A binder for this site had to cover a greasy patch of leucine, isoleucine and phenylalanine side chains while accommodating the lysines, histidines and aspartate around it. The target was the CD-NTase associated protein 4-like DNA endonuclease domain-containing protein from Pseudomonadota. Every structure and outcome here came from computational prediction, not from laboratory measurement.

Target sequence: MQQESCMADTKREKINHEMPLIQCFKLVITSDATFGIKNEINIGNDSAACSDIEYISNSDEYLIIEAKSHESKDAYNTRHKIFGQLLKEHGKTSASRTEHNSSIALGVLIPKDKTSSGKSNTKKSGYDFYRDGYSDIPENLFSGFGKLAKVKYVFLCSVENKTVDVYTWVGFHRGEKPIHSVQPPSASTIRD

Starting 64-residue minibinder: MEISEEEREQIGKQKDFIIMLMEEAYDALQEFPEEQREKLIKIVAEVLGISEEEVWEMLEEIAK

Co-folded model of the target and the binder:
């Protein structure tokens, strides 16, 4: 009677929107000099006990990243659930997290691409979708949450273009440019 | 004591965030062992600038 197998339909629907995002993130980020994967703890595990993405980066940060789609019709709830998910991950313990406690950095992975549903003039990138809900949060509360819960990054991944943009938590809220971007090399240029 | 429209809007945005965070904290607490719940309560109290006792009182209200 464990919930993990019984949750398959609901969790697979979210995983089907989020799993391609997670897999693309892994593909794009793996070799990056700063945010690349030095040691993988888990990525893409669909167990409720596991975070979506957990690894030690090439800069020696212990990254714990929760992925969230923007395909839901309940935009208000979707944006709010990120805060709950970050609180849950901050509160979890493990031997690996205890060993690396001083280098823990939480993050959120959201899609850069526009939503697949709705009319074309109302489709939103993940940047617009999440900032539409977050820009009204007072800066001291948004930044205070990140500081106290150790939320450092927002990652935007384009599955279409195979890119990852990295924002600071505070910079994302303020509408600042990403602090880092990973793009694939031009395949035709490289081959020629 | 009258407050400006801008001040009223900022108070509303703060209230909206507080309500949202308390509801998410309530949901998150359901997944923690009792001794680990205190860590989450301290975080929420510090983010909101209120006492831990006030956080517990708000959570009890949400549970109704």
């Amino acid at each position: 009677m464990q919930q993990e197998s019984c949750m398959a339909d609901t969790k697979r629907e979210k995983i089907n929107h989020e799993m391609p995002l997670i897999q693309c993130f892994k593909l794009v980020i793996t070799s990056d000099a700063t945010f690349g994967i030095k040691n993988e703890i888990n990525i893409g595990n669909d167990s409720a006990a596991c975070s979506d993405i957990e690894y030690i980066s090439n800069s020696d940060e212990y990254l714990i990243i929760e992925a969230k789609s923007h395909e839901s019709k309940d935009a208000y709830n979707t944006r709010h659930k990120i805060f709950g998910q970050l609180l849950k991950e901050h509160g979890k313990t493990s031997a690996s997290r205890t060993e690396h406690n001083s280098s823990i950095a939480l993050g959120v992975l959201i899609p850069k691409d526009k939503t697949s549903s709705g009319k074309s003039n109302t489709k939103k990138s993940g940047y617009d979708f999440y900032r539409d809900g977050y820009s009204d949060i007072p800066e001291n509360l948004f930044s205070g949450f990140g500081k106290l819960a150790k939320v450092k990054y927002v990652f935007l991944c384009s599955v279409e273009n195979k890119t990852v943009d990295v924002y600071t938590w505070v910079g994302f809220h303020r509408g600042e440019k990403p602090i880092h971007s990973v793009q694939p090399p031009s395949a035709s240029t490289i081959r020629d | 004591m009258e407050i400006s429209e801008e001040e009223r809007e900022q108070i509303g945005k703060q209230k909206d965030f507080i309500i949202m965070l308390m509801e998410e904290a309530y949901d998150a607490l359901q997944e923690f062992p009792e001794e680990q719940r205190e860590k989450l309560i301290k975080i929420v109290a510090e983010v909101l600038g209120i006492s831990e006792e006030e956080v517990w009182e708000m959570l009890e209200e949400i549970a109704k």

The binder met the site with two helices and the loop between them. Each trial changed a binder residue in the baseline, the best design up to that point.

## Trial 1: Lys39Pro

Lys39, in the binder's second helix, hydrogen-bonded to the backbone of target His90. Given Lys39Pro, the variant was expected to surpass the baseline in binding, and it became the new baseline. Proline made no lasting target contact, so the interface did not explain the gain; its rigid ring may have steadied the early part of the helix.

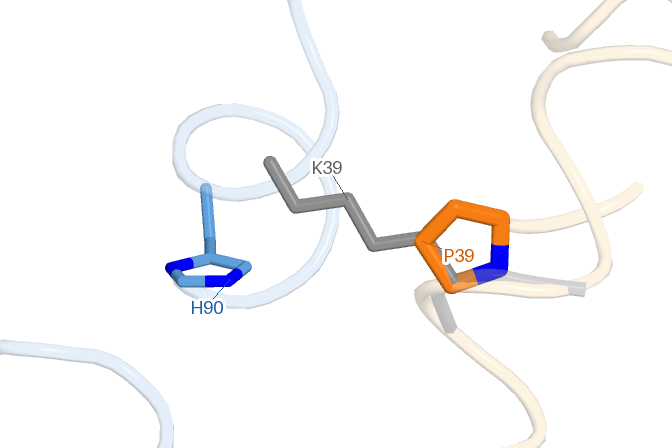
Lys39Pro near target His90, with the old side chain gray, the new one orange and target residues blue. The close-ups each come from a single predicted structure, whose polar contacts are dashed; the discussion ignores those that don't recur across predictions.

## Trial 2: Glu46Asp

Glu46, farther along the second helix, rested against target Leu148. Carrying Glu46Asp, the binder was predicted to attach about as firmly, and the baseline stayed. Aspartate still reached Leu148, although binder Val44 lost touch with target Leu87. Glutamate's extra length seemed unnecessary.

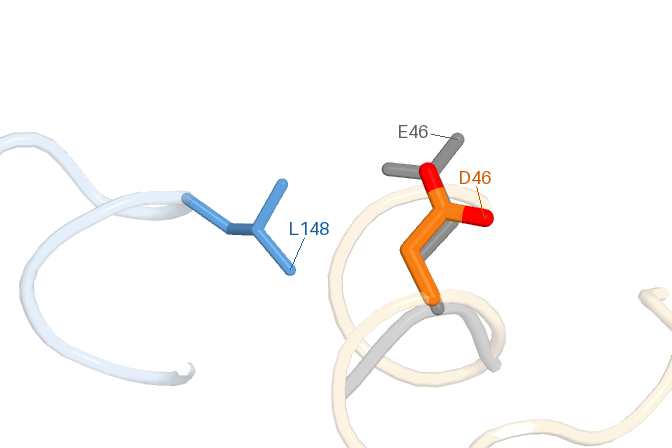
Glu46Asp beside target Leu148.

## Trial 3: Leu40Phe

Leu40, in the second helix, lay against target Leu87. Leu40Phe made predicted binding weaker and was dropped. Phenylalanine also met Leu87 but gained no new partner, suggesting that a broad, flat ring fitted this space less well.

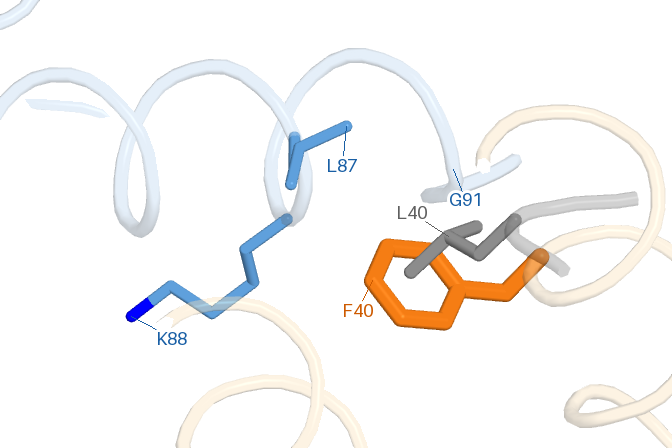
Leu40Phe with target Leu87, Lys88 and Gly91.

## Trial 4: Asp27Tyr

Asp27Tyr replaced a first-helix residue that formed a salt bridge with target Lys81. Modelled binding was enhanced, and the change joined Lys39Pro in the baseline. Tyrosine found no consistent partner, binder Glu24 also lost its bridge to Lys81, and binder Ile43 gained contact with target Leu148. The cause was unclear, but pairing with Lys81 appeared dispensable.

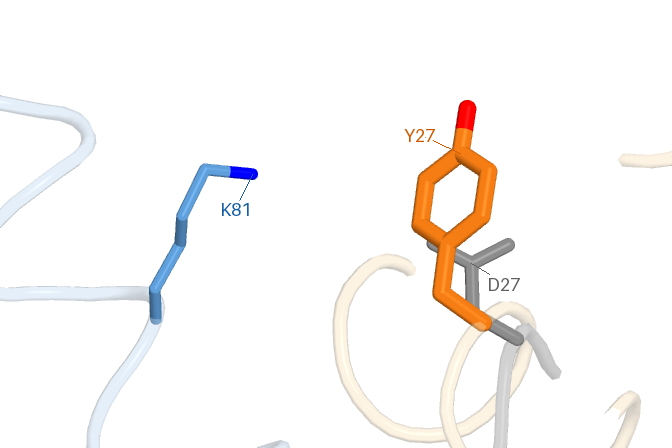
Asp27Tyr near target Lys81.

## Trial 5: Glu24Gln

Glu24, in the first helix, lay along target His80 and Lys81. Given Glu24Gln, the variant was expected to roughly equal the baseline, which was retained. Glutamine touched target His80 and Gly84. It has glutamate's reach without its charge, so the negative charge was probably not essential.

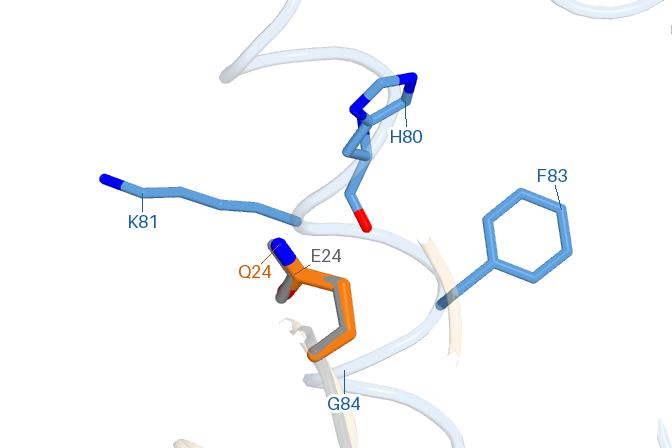
Glu24Gln with target His80, Lys81, Phe83 and Gly84.

## Trial 6: Glu24Ser

The same glutamate, against target His80 and Lys81, was next shortened. Carrying Glu24Ser, the binder was predicted to attach far less firmly, and the change was discarded. Serine hydrogen-bonded to the His80 backbone and touched target Phe83, but this apparently could not replace a longer side chain lying across the target helix.

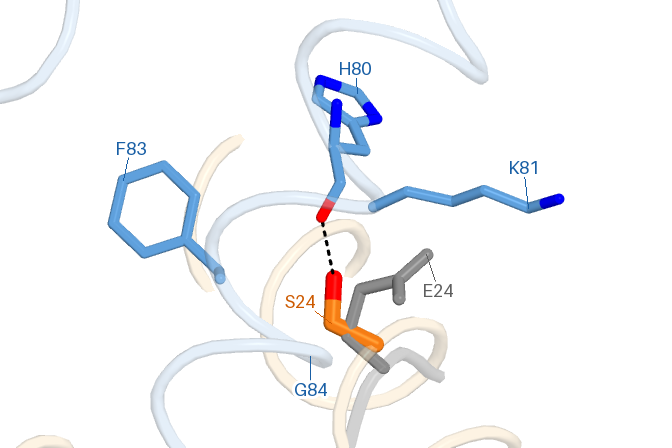
Glu24Ser with target His80, Lys81, Phe83 and Gly84.

## Trial 7: Ala25Ile

Ala25, in the first helix, only grazed target Leu87. Ala25Ile made predicted binding much weaker and was dropped. The complex could not be modelled reliably, so any explanation was tentative, but a branched side chain may have crowded a space suited to a methyl group.

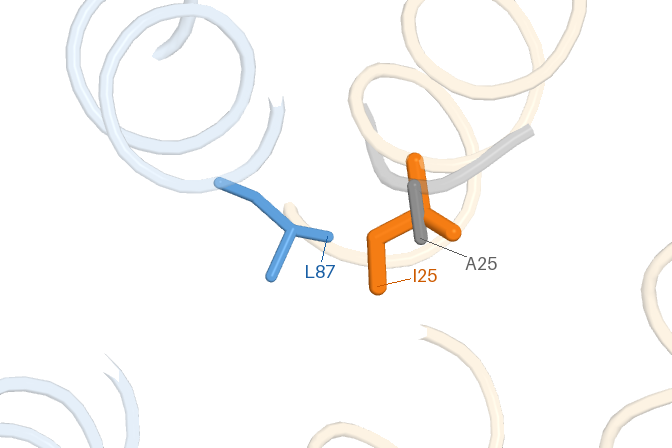
Ala25Ile near target Leu87.

## Trial 8: Glu24Lys

Glu24Lys reversed the charge of the residue facing target His80 and Lys81. Computed binding was diminished, and glutamate stayed. Lysine kept those contacts and hydrogen-bonded to target Asn77, while binder Glu31 gained a salt bridge with target Lys88. Its length plausibly made it less damaging than serine, but it placed a positive charge beside Lys81.

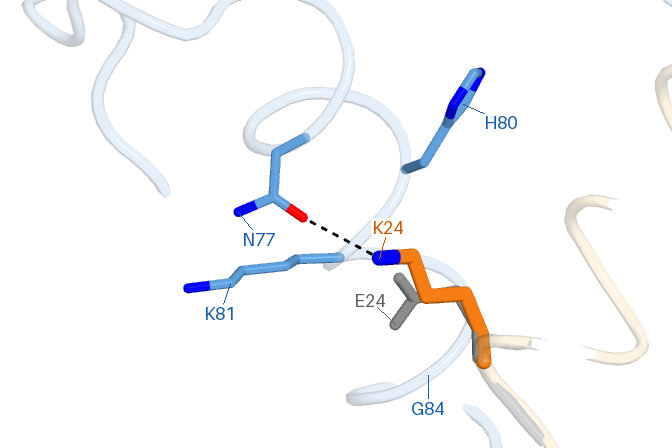
Glu24Lys with target Asn77, His80, Lys81 and Gly84.

## Trial 9: Leu21Ser

Leu21, in the first helix, pressed against target Phe145. Given Leu21Ser, the variant was expected to fall far short of the baseline and was set aside. No trustworthy binding arrangement emerged. A small polar residue probably left the hydrophobic patch poorly covered.

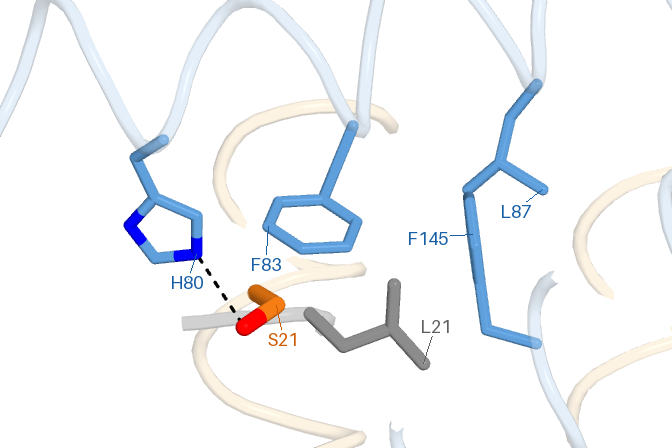
Leu21Ser with target His80, Phe83, Leu87 and Phe145.

## Trial 10: Val44Thr

Val44, in the second helix, contacted target Leu87. Carrying Val44Thr, the binder was predicted to attach much less firmly, so valine stayed. Threonine scarcely reached Leu87, although binder Glu31 paired with target Lys88. Because the two side chains are similar in shape, the likely cost was a hydroxyl in nonpolar surroundings.

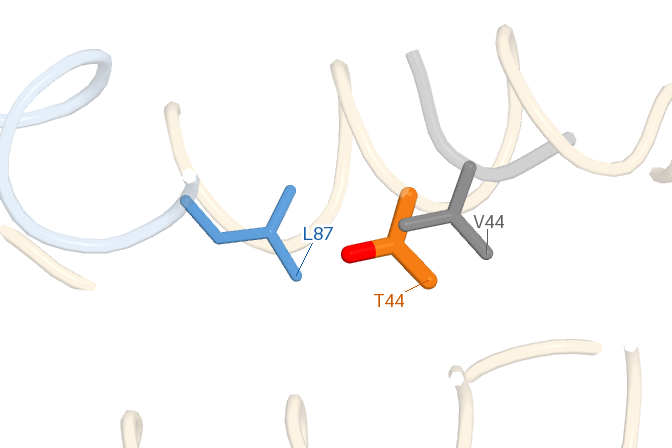
Val44Thr beside target Leu87.

## Trial 11: Leu21Asn

This trial returned to the leucine against target Phe145. Leu21Asn made predicted binding far weaker and was discarded, and the binder's placement was again uncertain. Asparagine is much closer to leucine in size than serine is, so together the results suggested a need for hydrophobicity that bulk alone could not meet.

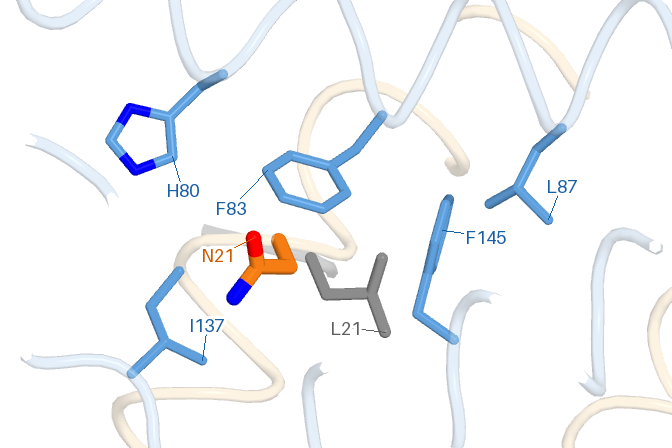
Leu21Asn with target His80, Phe83, Leu87, Ile137 and Phe145.

## Trial 12: Phe17Tyr

Phe17Tyr added a hydroxyl to a first-helix ring nestled among target Phe83, Ile137 and Leu141. Modelled binding was greatly diminished, and the baseline stood. Tyrosine kept the same partners, so the contacts alone did not explain the loss. The hydroxyl may have been crowded, or buried without a hydrogen bond.

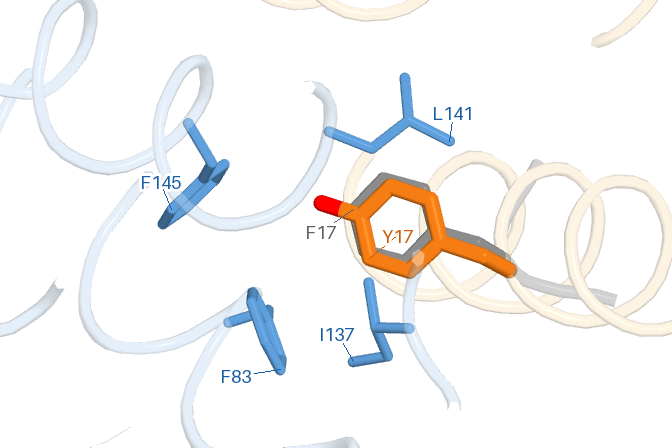
Phe17Tyr with target Phe83, Ile137, Leu141 and Phe145.

## Trial 13: Glu31Gly

Glu31, late in the first helix, leaned on target Lys88. Given Glu31Gly, the variant was expected to roughly match the baseline and was not adopted. Glycine had no persistent target contact, which implied that this glutamate contributed little.

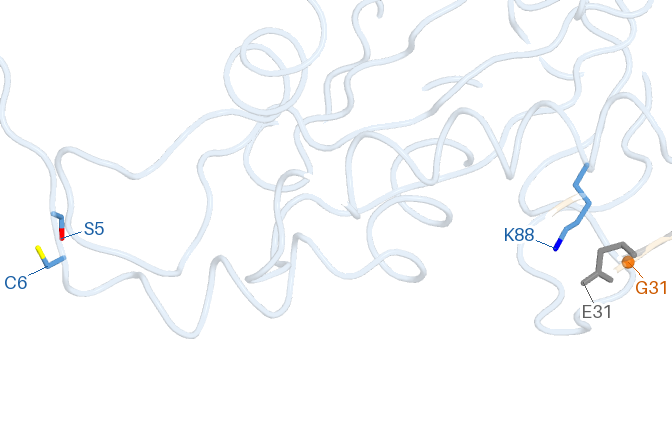
Glu31Gly with target Ser5, Cys6 and Lys88.

## Trial 14: Ala28Ile

Ala28, in the first helix, touched target Gly84 and Lys88. Carrying Ala28Ile, the binder was predicted to attach with similar firmness, and alanine was retained. Isoleucine kept those neighbors, and binder Glu31 formed its bridge with Lys88. There seemed to be room for bulk here, but no reward for it.

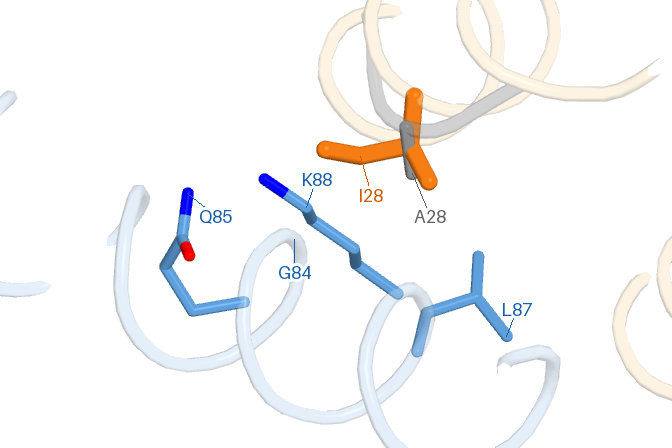
Ala28Ile with target Gly84, Gln85, Leu87 and Lys88.

## Trial 15: Glu46Asp

The glutamate against target Leu148 was shortened again, now with Asp27Tyr present. Glu46Asp made predicted binding essentially no different, and the baseline stayed. Aspartate preserved the Leu148 contact, again suggesting that either acid would serve.

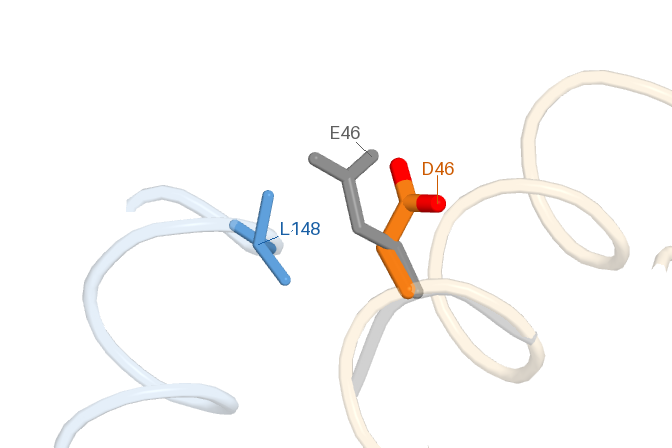
Glu46Asp next to target Leu148.

## Trial 16: Met20His

Met20His altered a first-helix residue lying against target His80 and Phe83. Computed binding was diminished, and methionine stayed. Histidine kept His80 and touched and hydrogen-bonded to target Tyr76, but it lost Phe83, while binder Lys13 slipped from target Pro138. The new polar interaction apparently did not repay the lost hydrophobic packing.

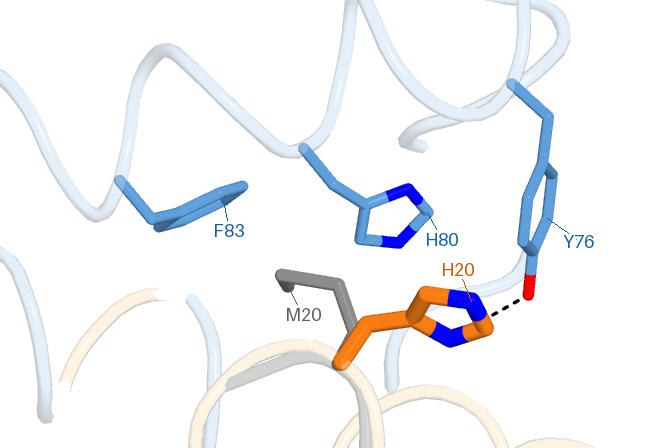
Met20His with target Tyr76, His80 and Phe83.

## Trial 17: Phe17Ile

Phe17, among target Phe83, Ile137 and Leu141, was next made aliphatic. Given Phe17Ile, the variant was expected to fall far below the baseline and was dropped. Isoleucine touched target Asp136 and Ile137 but missed Phe83 and Leu141. Binder Lys13 lost its hold on Asp136 and Pro138, while binder Leu21, Leu40 and Ile43 picked up target Phe83, Gly91 and Leu87, respectively. Taken with the tyrosine result, this shift suggested a pocket fitted to an unsubstituted aromatic ring.

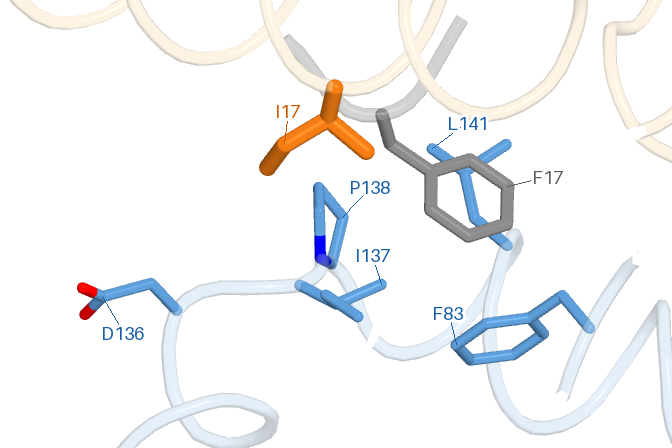
Phe17Ile with target Phe83, Asp136, Ile137, Pro138 and Leu141.

## Trial 18: Leu40Ile

Leu40 again started against target Leu87. Carrying Leu40Ile, the binder was predicted to attach more firmly, and the change entered the baseline. Isoleucine reached target His90 and Gly91 as well as Leu87. Binder Pro39 now met target His90, Ile43 met Ala149, and Glu31 bridged to Lys88. Branching nearer the backbone probably seated the helix more snugly than leucine or the bulkier phenylalanine had.

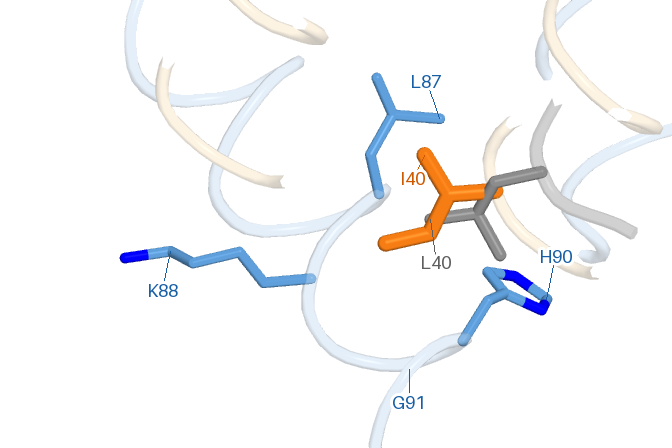
Leu40Ile with target Leu87, Lys88, His90 and Gly91.

## What the predictions favored

The best design overall carried Asp27Tyr/Lys39Pro/Leu40Ile. It was predicted to bind far better than the starting design, with a confidently modelled interface.

Final sequence: MEISEEEREQIGKQKDFIIMLMEEAYYALQEFPEEQREPIIKIVAEVLGISEEEVWEMLEEIAK

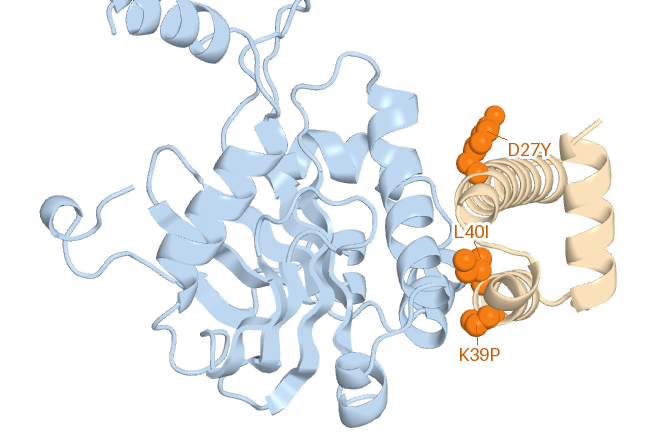
The final complex, with the target pale blue, the binder pale orange and the changed side chains as orange spheres.

The predictions favored a closely fitted hydrophobic center. On the binder's first helix, this meant phenylalanine at 17 against target Phe83, Ile137 and Leu141, methionine at 20 over His80 and Phe83, and leucine at 21 against Phe145. On the second, it meant isoleucine at 40 and valine at 44 against target Leu87. Binder Ile43 and Val47 extended the cover toward target Leu148, though neither was varied.

Around that center, the predictions favored a long side chain without positive charge at binder position 24, a small one at 25, and tyrosine at 27 and proline at 39, both for uncertain reasons. Positions 28, 31 and 46 tolerated the changes tried, and the salt bridges to target Lys81 and Lys88 did not track predicted strength. The changes to avoid were polar groups at 17, 20, 21 or 44, loss of the ring at 17, a short or positive residue at 24, and extra bulk at 25 or 40.